The target was an HPr family phosphocarrier protein from a Planctomycetota bacterium.

Target sequence: MSEEVQAEVVLKNKYGLHARPATLIAQTAKPFRSTISLEKDGTRVDAKSIFGMLTLAAESGSRLIITARGEDASEAVARLSEVIESFDVDD

Starting nanobody, numbered sequentially along the chain: QVQLVETGGGSVQAGDSLTLSCAASERIEGAEAIGWYRQVPGKEREPVAALIIDDDGTNYADSVEGRFTISRDNAKNTMYLRMSSLKPEDTAVYYCAALYPYSPKKQRLYWGQGTQVTVSS

Here is the predicted structure of the unmutated complex.
Amino acid sequence: MSEEVQAEVVLKNKYGLHARPATLIAQTAKPFRSTISLEKDGTRVDAKSIFGMLTLAAESGSRLIITARGEDASEAVARLSEVIESFDVDD
Amino acid sequence: QVQLVETGGGSVQAGDSLTLSCAASERIEGAEAIGWYRQVPGKEREPVAALIIDDDGTNYADSVEGRFTISRDNAKNTMYLRMSSLKPEDTAVYYCAALYPYSPKKQRLYWGQGTQVTVSS
């Protein structure tokens, strides 16, 4: 059975989950073998898809849940948490 | 209000190429991102391709990478999806989408009504 791992992060950058942050998340997620989702308020999308994530319309301050399932799930969640938490506040 | 209208769908044979067009009622270069989704009956709409206007960066679903190309023509306010080496699995309704800013911190996502692509064996 593949491991499922979750973490909660808060989106702190000024303009929220627009195209540039979504691109960085997708690029970070793509090399992992795990399936990875990003969830806001019960709506879940594929973290490897830019447009999927844009449909969340997540604003600054949004709480997001990262879920990964697969053999590299722990590493995927840790890396994505780090990337999201380090977004430039002015972005 | 931004309106998006897809054209170019149709029926083709496996291995064929097809190009979809999506005309926008607003300037394409004013968007933050443009893209394409597809939906197979009984399944959820899935992302196919995206293009970031600022740097022309692209992102493709694994199932279409190397075969599909998203592009735009600013003069015509149109985005395109060039699909080559089509497979029966590519059969779906294809939707264009665009993300436009409408205030300093707000963006709005617009969708087309979709165009059918059918790929026969």
């Amino acid at each position: 059975m593949s491991e499922e791992v979750q973490a909660e992060v808060v989106l702190k950058n000024k303009y929220g989950l627009h195209a540039r942050p979504a691109t960085l998340i997708a690029q970070t997620a793509k090399p992992f073998r795990s399936t990875i989702s990003l969830e806001k308020d019960g709506t879940r999308v594929d973290a490897k898809s830019i447009f999927g994530m844009l449909t969340l319309a997540a604003e600054s301050g949004s709480r997001l849940i990262i879920t990964a399932r697969g053999e590299d799930a722990s590493e995927a969640v840790a890396r994505l948490s780090e990337v999201i938490e380090s977004f430039d506040v002015d972005d | 209000q931004v309106q998006l209208v897809e054209t170019g769908g149709g029926s083709v044979q496996a291995g064929d190429s097809l190009t979809l067009s999506c005309a926008a009622s607003e300037r394409i270069e004013g968007a933050e991102a443009i893209g394409w989704y597809r939906q197979v009956p009984g399944k959820e709409r899935e992302p196919v391709a995206a293009l970031i206007i600022d740097d022309d960066g692209t992102n493709y679903a694994d199932s279409v990478e190397g075969r599909f190309t998203i592009s735009r023509d600013n003069a015509k306010n149109t985005m395109y999806l060039r699909m080559s080496s089509l497979k029966p699995e590519d059969t779906a309704v294809y939707y264009c989408a665009a993300l436009y800013p409408y205030s300093p911190k707000k963006q709005r996502l617009y969708w087309g009504q979709g165009t059918q692509v059918t790929v026969s064996s």

All structures and binding effects described here were computed, and none was measured.

## Round 1: K105R

K105, in the binder's CDR3, only grazed target K14. With K105R in place, the binder was predicted to bind about the same, and the starting design remained the current lead. The arginine found no lasting partner, and binder E32 lost contact with target H18. Exchanging positive side chains at this fringe position apparently mattered little.

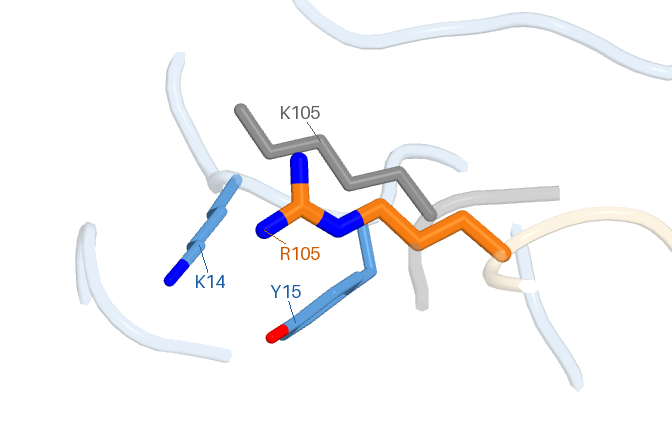
K105R near target K14 and Y15, with the old side chain gray, the new one orange and target residues blue. Dashes in these pictures mark polar contacts in a single prediction; the description keeps to bonds found in a majority of the models.

## Round 2: G35R

G35, in CDR1, lightly brushed target F51. The G35R variant's predicted grip was looser than before. It had no reliable pose, but a long, charged side chain probably fitted poorly beside that aromatic ring.

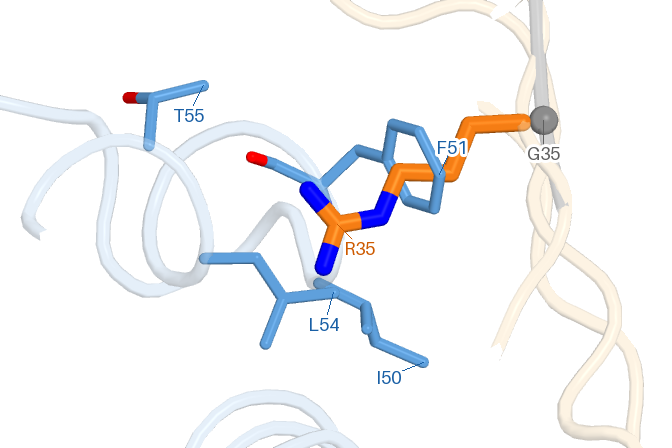
G35R laid onto the earlier design's pose, with target I50, F51, L54 and T55.

## Round 3: I52H and P104I

I52, in CDR2, lay against target A19 and I50, while P104 in CDR3 had no persistent contact. Modeled together, I52H and P104I appeared to impair binding. No dependable pose emerged. A polar histidine may have suited that nonpolar patch badly, though losing the proline could also have unsettled CDR3.

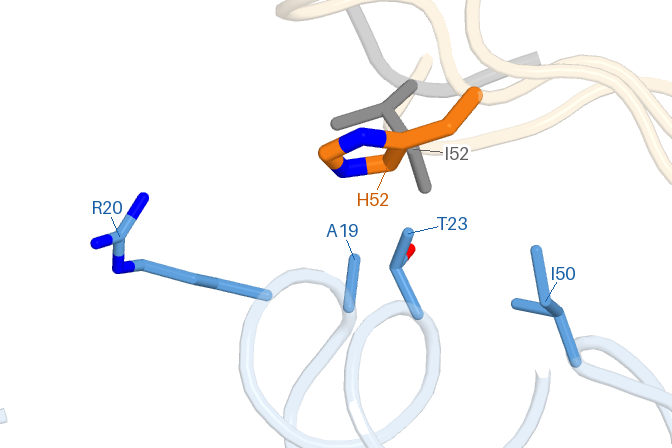
I52H with target A19, R20, T23 and I50.

## Round 4: G35L

This round returned to the glycine beside target F51. With G35L, predicted binding was about the same, so the current lead stayed. The leucine and binder P47 both met F51, but the pose shifted. Binder E32 stopped packing against target A19, binder A97 left F51, and binder E65 lost its salt bridge to target K30. The gains and losses seemingly canceled.

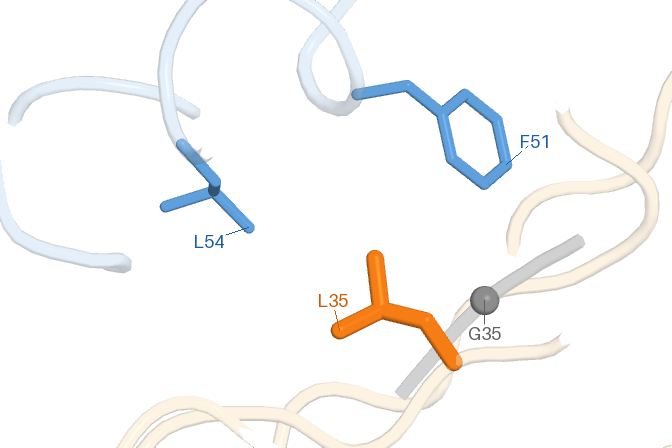
G35L with target F51 and L54.

## Round 5: G35W

G35W put the largest side chain in place of the same glycine at the edge of target F51. The variant's computed grip was looser, and its pose was uncertain. Since even leucine had shifted the binder, there was probably too little room for an indole.

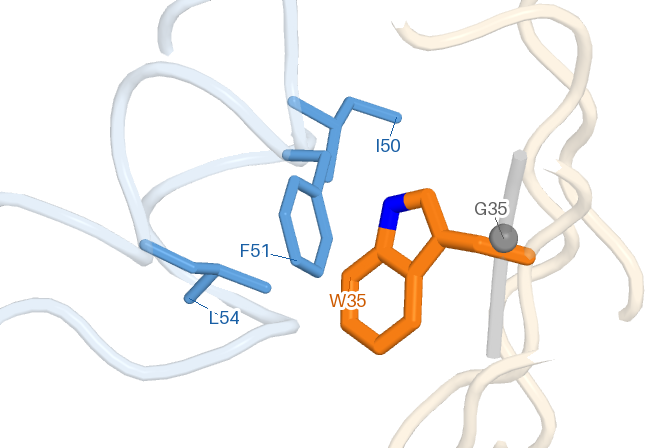
G35W with target I50, F51 and L54.

## Round 6: G35N, D54Q and A98D

Binder G35 and A98 both skimmed target F51, and D54 in CDR2 skimmed target R20. Modeling G35N, D54Q and A98D together suggested impaired binding. The complex could not be placed reliably. Polar groups crowding F51 were a plausible cause, but no single substitution could be blamed.

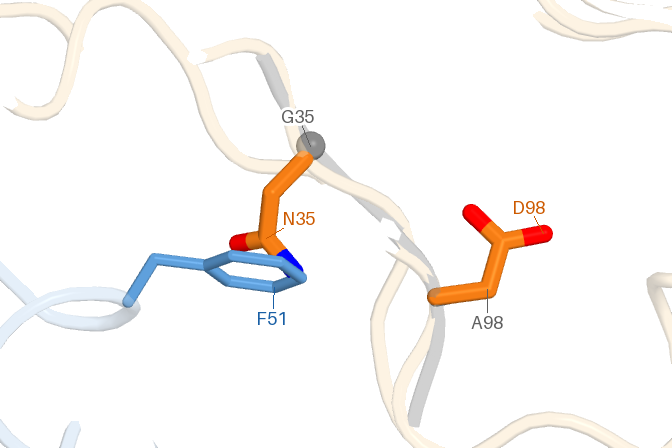
G35N and A98D laid onto the earlier design's pose, with target F51.

## Round 7: Q107R

Q107, in CDR3, made only glancing contact with target H18. With Q107R, the binder was predicted to bind better, and this became the current lead. The arginine brushed target L17, H18 and A57, and binder N59 gained a hydrogen bond to the backbone of target K48. Longer reach may have helped seat the binder, although such light contacts explained little.

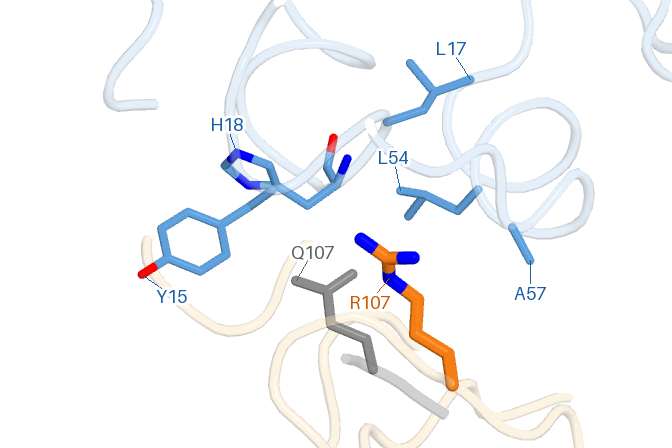
Q107R with target Y15, L17, H18, L54 and A57.

## Round 8: G57I

G57, in CDR2, had no regular contact with the target. The G57I variant's predicted grip was far tighter, making it the current lead. The isoleucine rested against T23 on a target helix. A compact nonpolar side chain likely covered surface that glycine had left open.

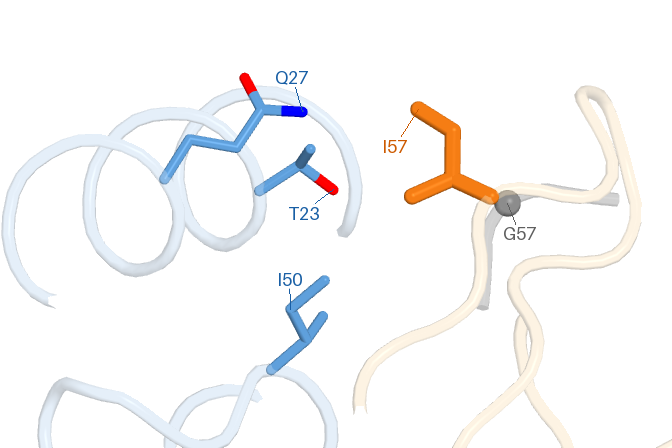
G57I with target T23, Q27 and I50.

## Round 9: G35T, L99Y and L109I

Binder G35 bordered target F51, while in CDR3, L99 contacted target F51 and L54, and L109 contacted F51 and T55. The model of G35T, L99Y and L109I pointed to severely impaired binding. It gave no trustworthy pose. Reshaping so much around F51 may have spoiled the fit, but the individual effects could not be separated.

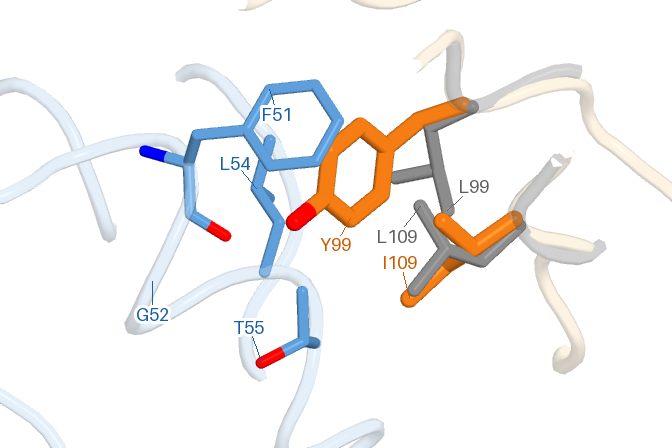
L99Y and L109I laid onto the earlier design's pose, with target F51, G52, L54 and T55.

## Round 10: N59W

N59, in CDR2, hydrogen-bonded to the backbone of target K48 and I50 and also leaned on I50. With N59W, predicted binding was far worse. The tryptophan touched target A26, K48 and I50 but made neither hydrogen bond. Binder E32 also lost its hold on target A19, and binder I57 left T23. The ring probably displaced its neighbors as well as sacrificing a polar anchor.

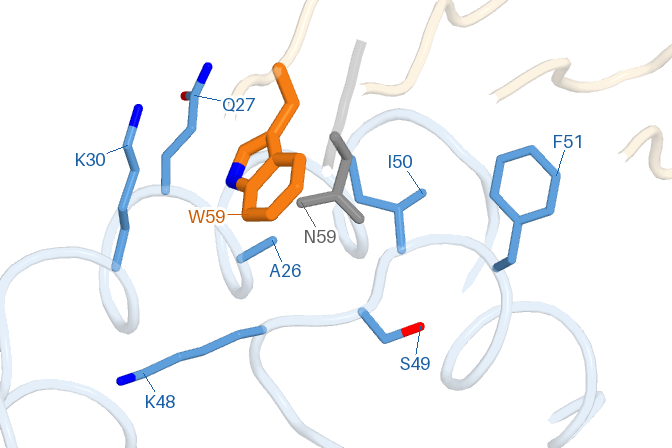
N59W with target A26, Q27, K30, K48, S49, I50 and F51.

## Round 11: L109N

Binder L109 sat against target F51 and T55. The L109N variant's grip was computed to be looser. Asparagine lost F51 and scarcely reached T55, suggesting that this position needed a nonpolar surface facing the ring.

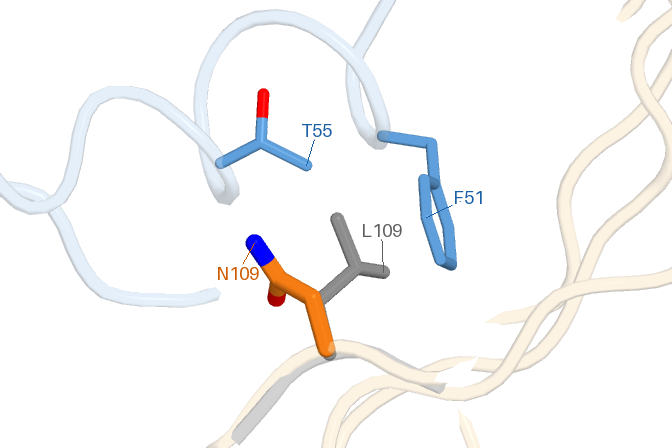
L109N with target F51 and T55.

## Round 12: I52V and L109V

Binder I52 contacted target A19 and I50, and L109 contacted target F51 and T55. When modeled, I52V with L109V appeared to enhance binding, and the pair joined the current lead. V52 kept I50 but not A19, V109 kept both its partners, and binder A50 lost contact with F51. Smaller nonpolar side chains may have eased the fit, but the contacts showed no clear gain, and neither substitution was tested alone.

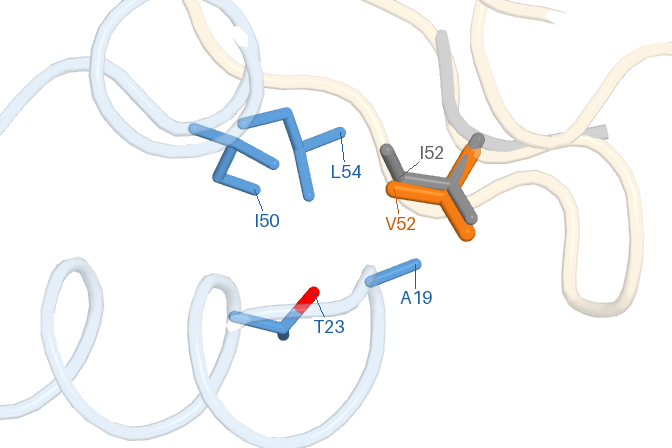
I52V with target A19, T23, I50 and L54.

## Round 13: E29S and P101V

Neither E29 in CDR1 nor P101 in CDR3 engaged the target consistently. With E29S and P101V, the binder was expected to bind about the same, and the pair was not kept. Both new residues stayed off the interface. Binder E32 gained contact with target L54, and binder R107 settled against target A57, without evident benefit.

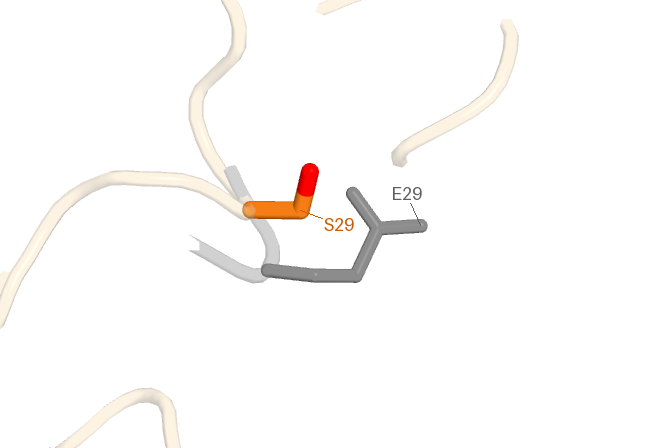
E29S, with no target residue close enough to draw.

## Round 14: D54S

In the current lead, binder D54 had no stable target contact. The D54S variant's predicted grip was about as tight as before, so D54 stayed. Serine found no partner either, consistent with a position that contributed little.

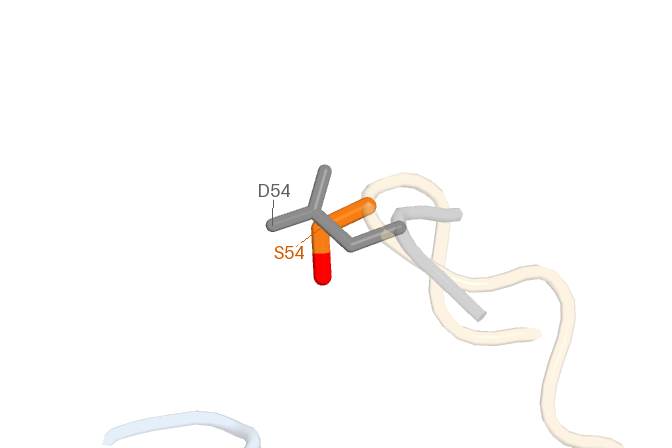
D54S, with no target residue near enough to show.

## Round 15: I57F

Binder I57 rested on target T23. In the model, I57F appeared to impair binding. Phenylalanine reached target T23, Q27 and I50, and binder K106 gained a salt bridge to target E59. Those added contacts did not explain the decline, though a flat, bulky ring may have fitted the helix less comfortably than isoleucine.

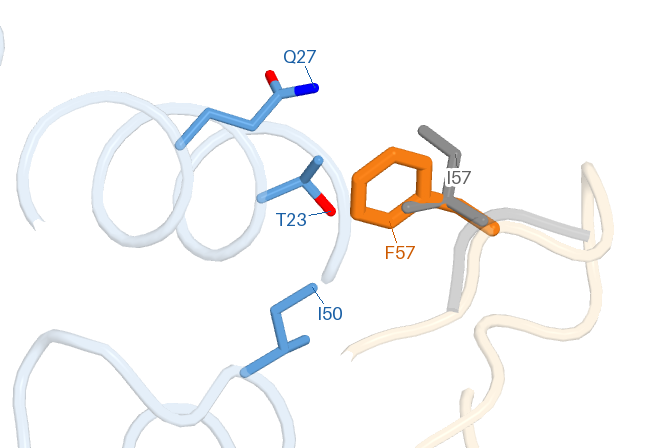
I57F with target T23, Q27 and I50.

## Round 16: G30R, P101V and S103P

G30 in CDR1 and P101 and S103 in CDR3 all lacked lasting target contacts. With G30R, P101V and S103P, predicted binding improved, and all were carried into the current lead. None of the new residues engaged the target steadily. Binder E32 met target L54 and binder R107 met target A57, but both had done so in round 13 without benefit. An effect on loop shape or stiffness was possible, with no way to credit one substitution.

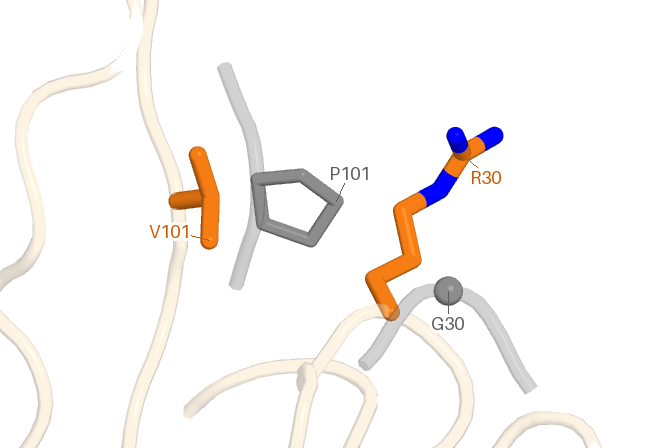
G30R and P101V, with no target residue close enough to draw.

## Round 17: E32N and A97L

E32, in CDR1, hydrogen-bonded to the backbone of target A19 and touched target L54, while A97 in CDR3 lay against target F51. With E32N and A97L, the computed grip was far looser. The shorter N32 lost its hold on the target. L97 still met F51, as binder A50 now did, but binder L99 lost target T55. The missing hydrogen bond, crowding around F51, or both could have been responsible.

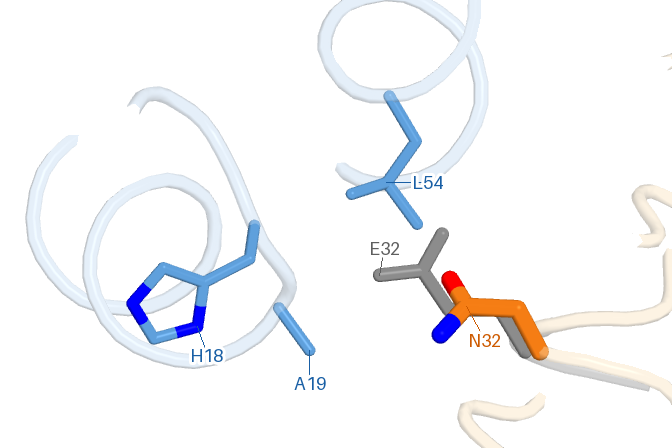
E32N with target H18, A19 and L54.

## Round 18: N59D

Binder N59 still bonded to the backbone of target K48 and I50. Modeling N59D suggested weaker binding. Aspartate kept its I50 contacts and formed a salt bridge with target K30, but the K48 bond disappeared, as did the salt bridges from binder D62 and E65 to K30. Lacking an amide donor, it probably could not replace asparagine, and its charge may have competed with the neighboring acids.

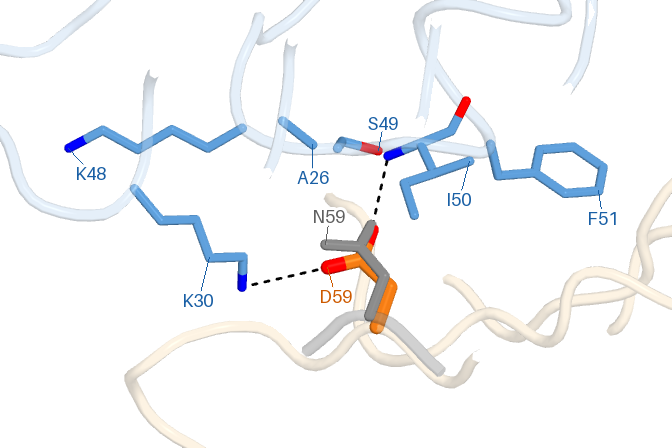
N59D with target A26, K30, K48, S49, I50 and F51.

## The resulting design

The best design was the lead from round 16, carrying G30R, I52V, G57I, P101V, S103P, Q107R and L109V. It was predicted to bind far better than the starting nanobody, with a confidently modeled interface.

Final sequence: QVQLVETGGGSVQAGDSLTLSCAASERIERAEAIGWYRQVPGKEREPVAALVIDDDITNYADSVEGRFTISRDNAKNTMYLRMSSLKPEDTAVYYCAALYVYPPKKRRVYWGQGTQVTVSS

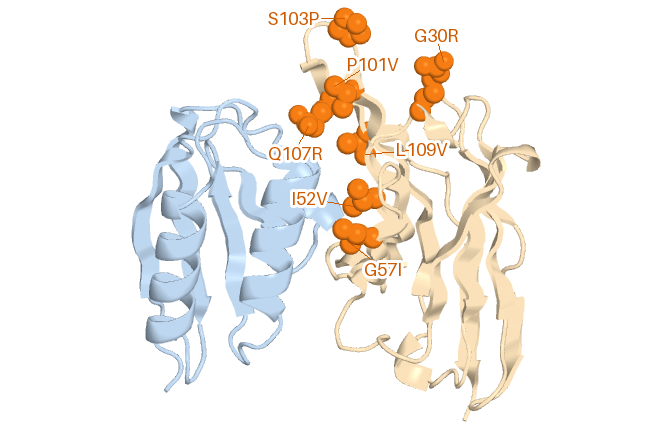
The whole final complex, with the target pale blue, the binder pale orange and side chains that differ from the start as orange spheres.

## What this target wanted

The predictions favored a close, largely nonpolar fit around target F51, supplied by binder A33, Y37, A97, L99 and V109, with L99 also covering target L54 and T55. Binder V52 covered target I50, and P47 met target S49. At binder position 57, isoleucine against target T23 was preferred to both glycine and phenylalanine.

Around that core, the models favored specific polar partners. Binder N59 bonded to the backbone of target K48 and I50, and binder E32 to that of target A19. Framework residues D62 and E65 paired with target K30, which also bonded to the backbone of binder Y60. Arginine was favored over glutamine at binder position 107, near target A57.

The predictions argued against arginine or tryptophan at binder position 35, asparagine at 109, and tryptophan or aspartate at 59. They also suggested caution with combined changes around F51, and showed that extra contacts could be a poor trade when they displaced existing anchors.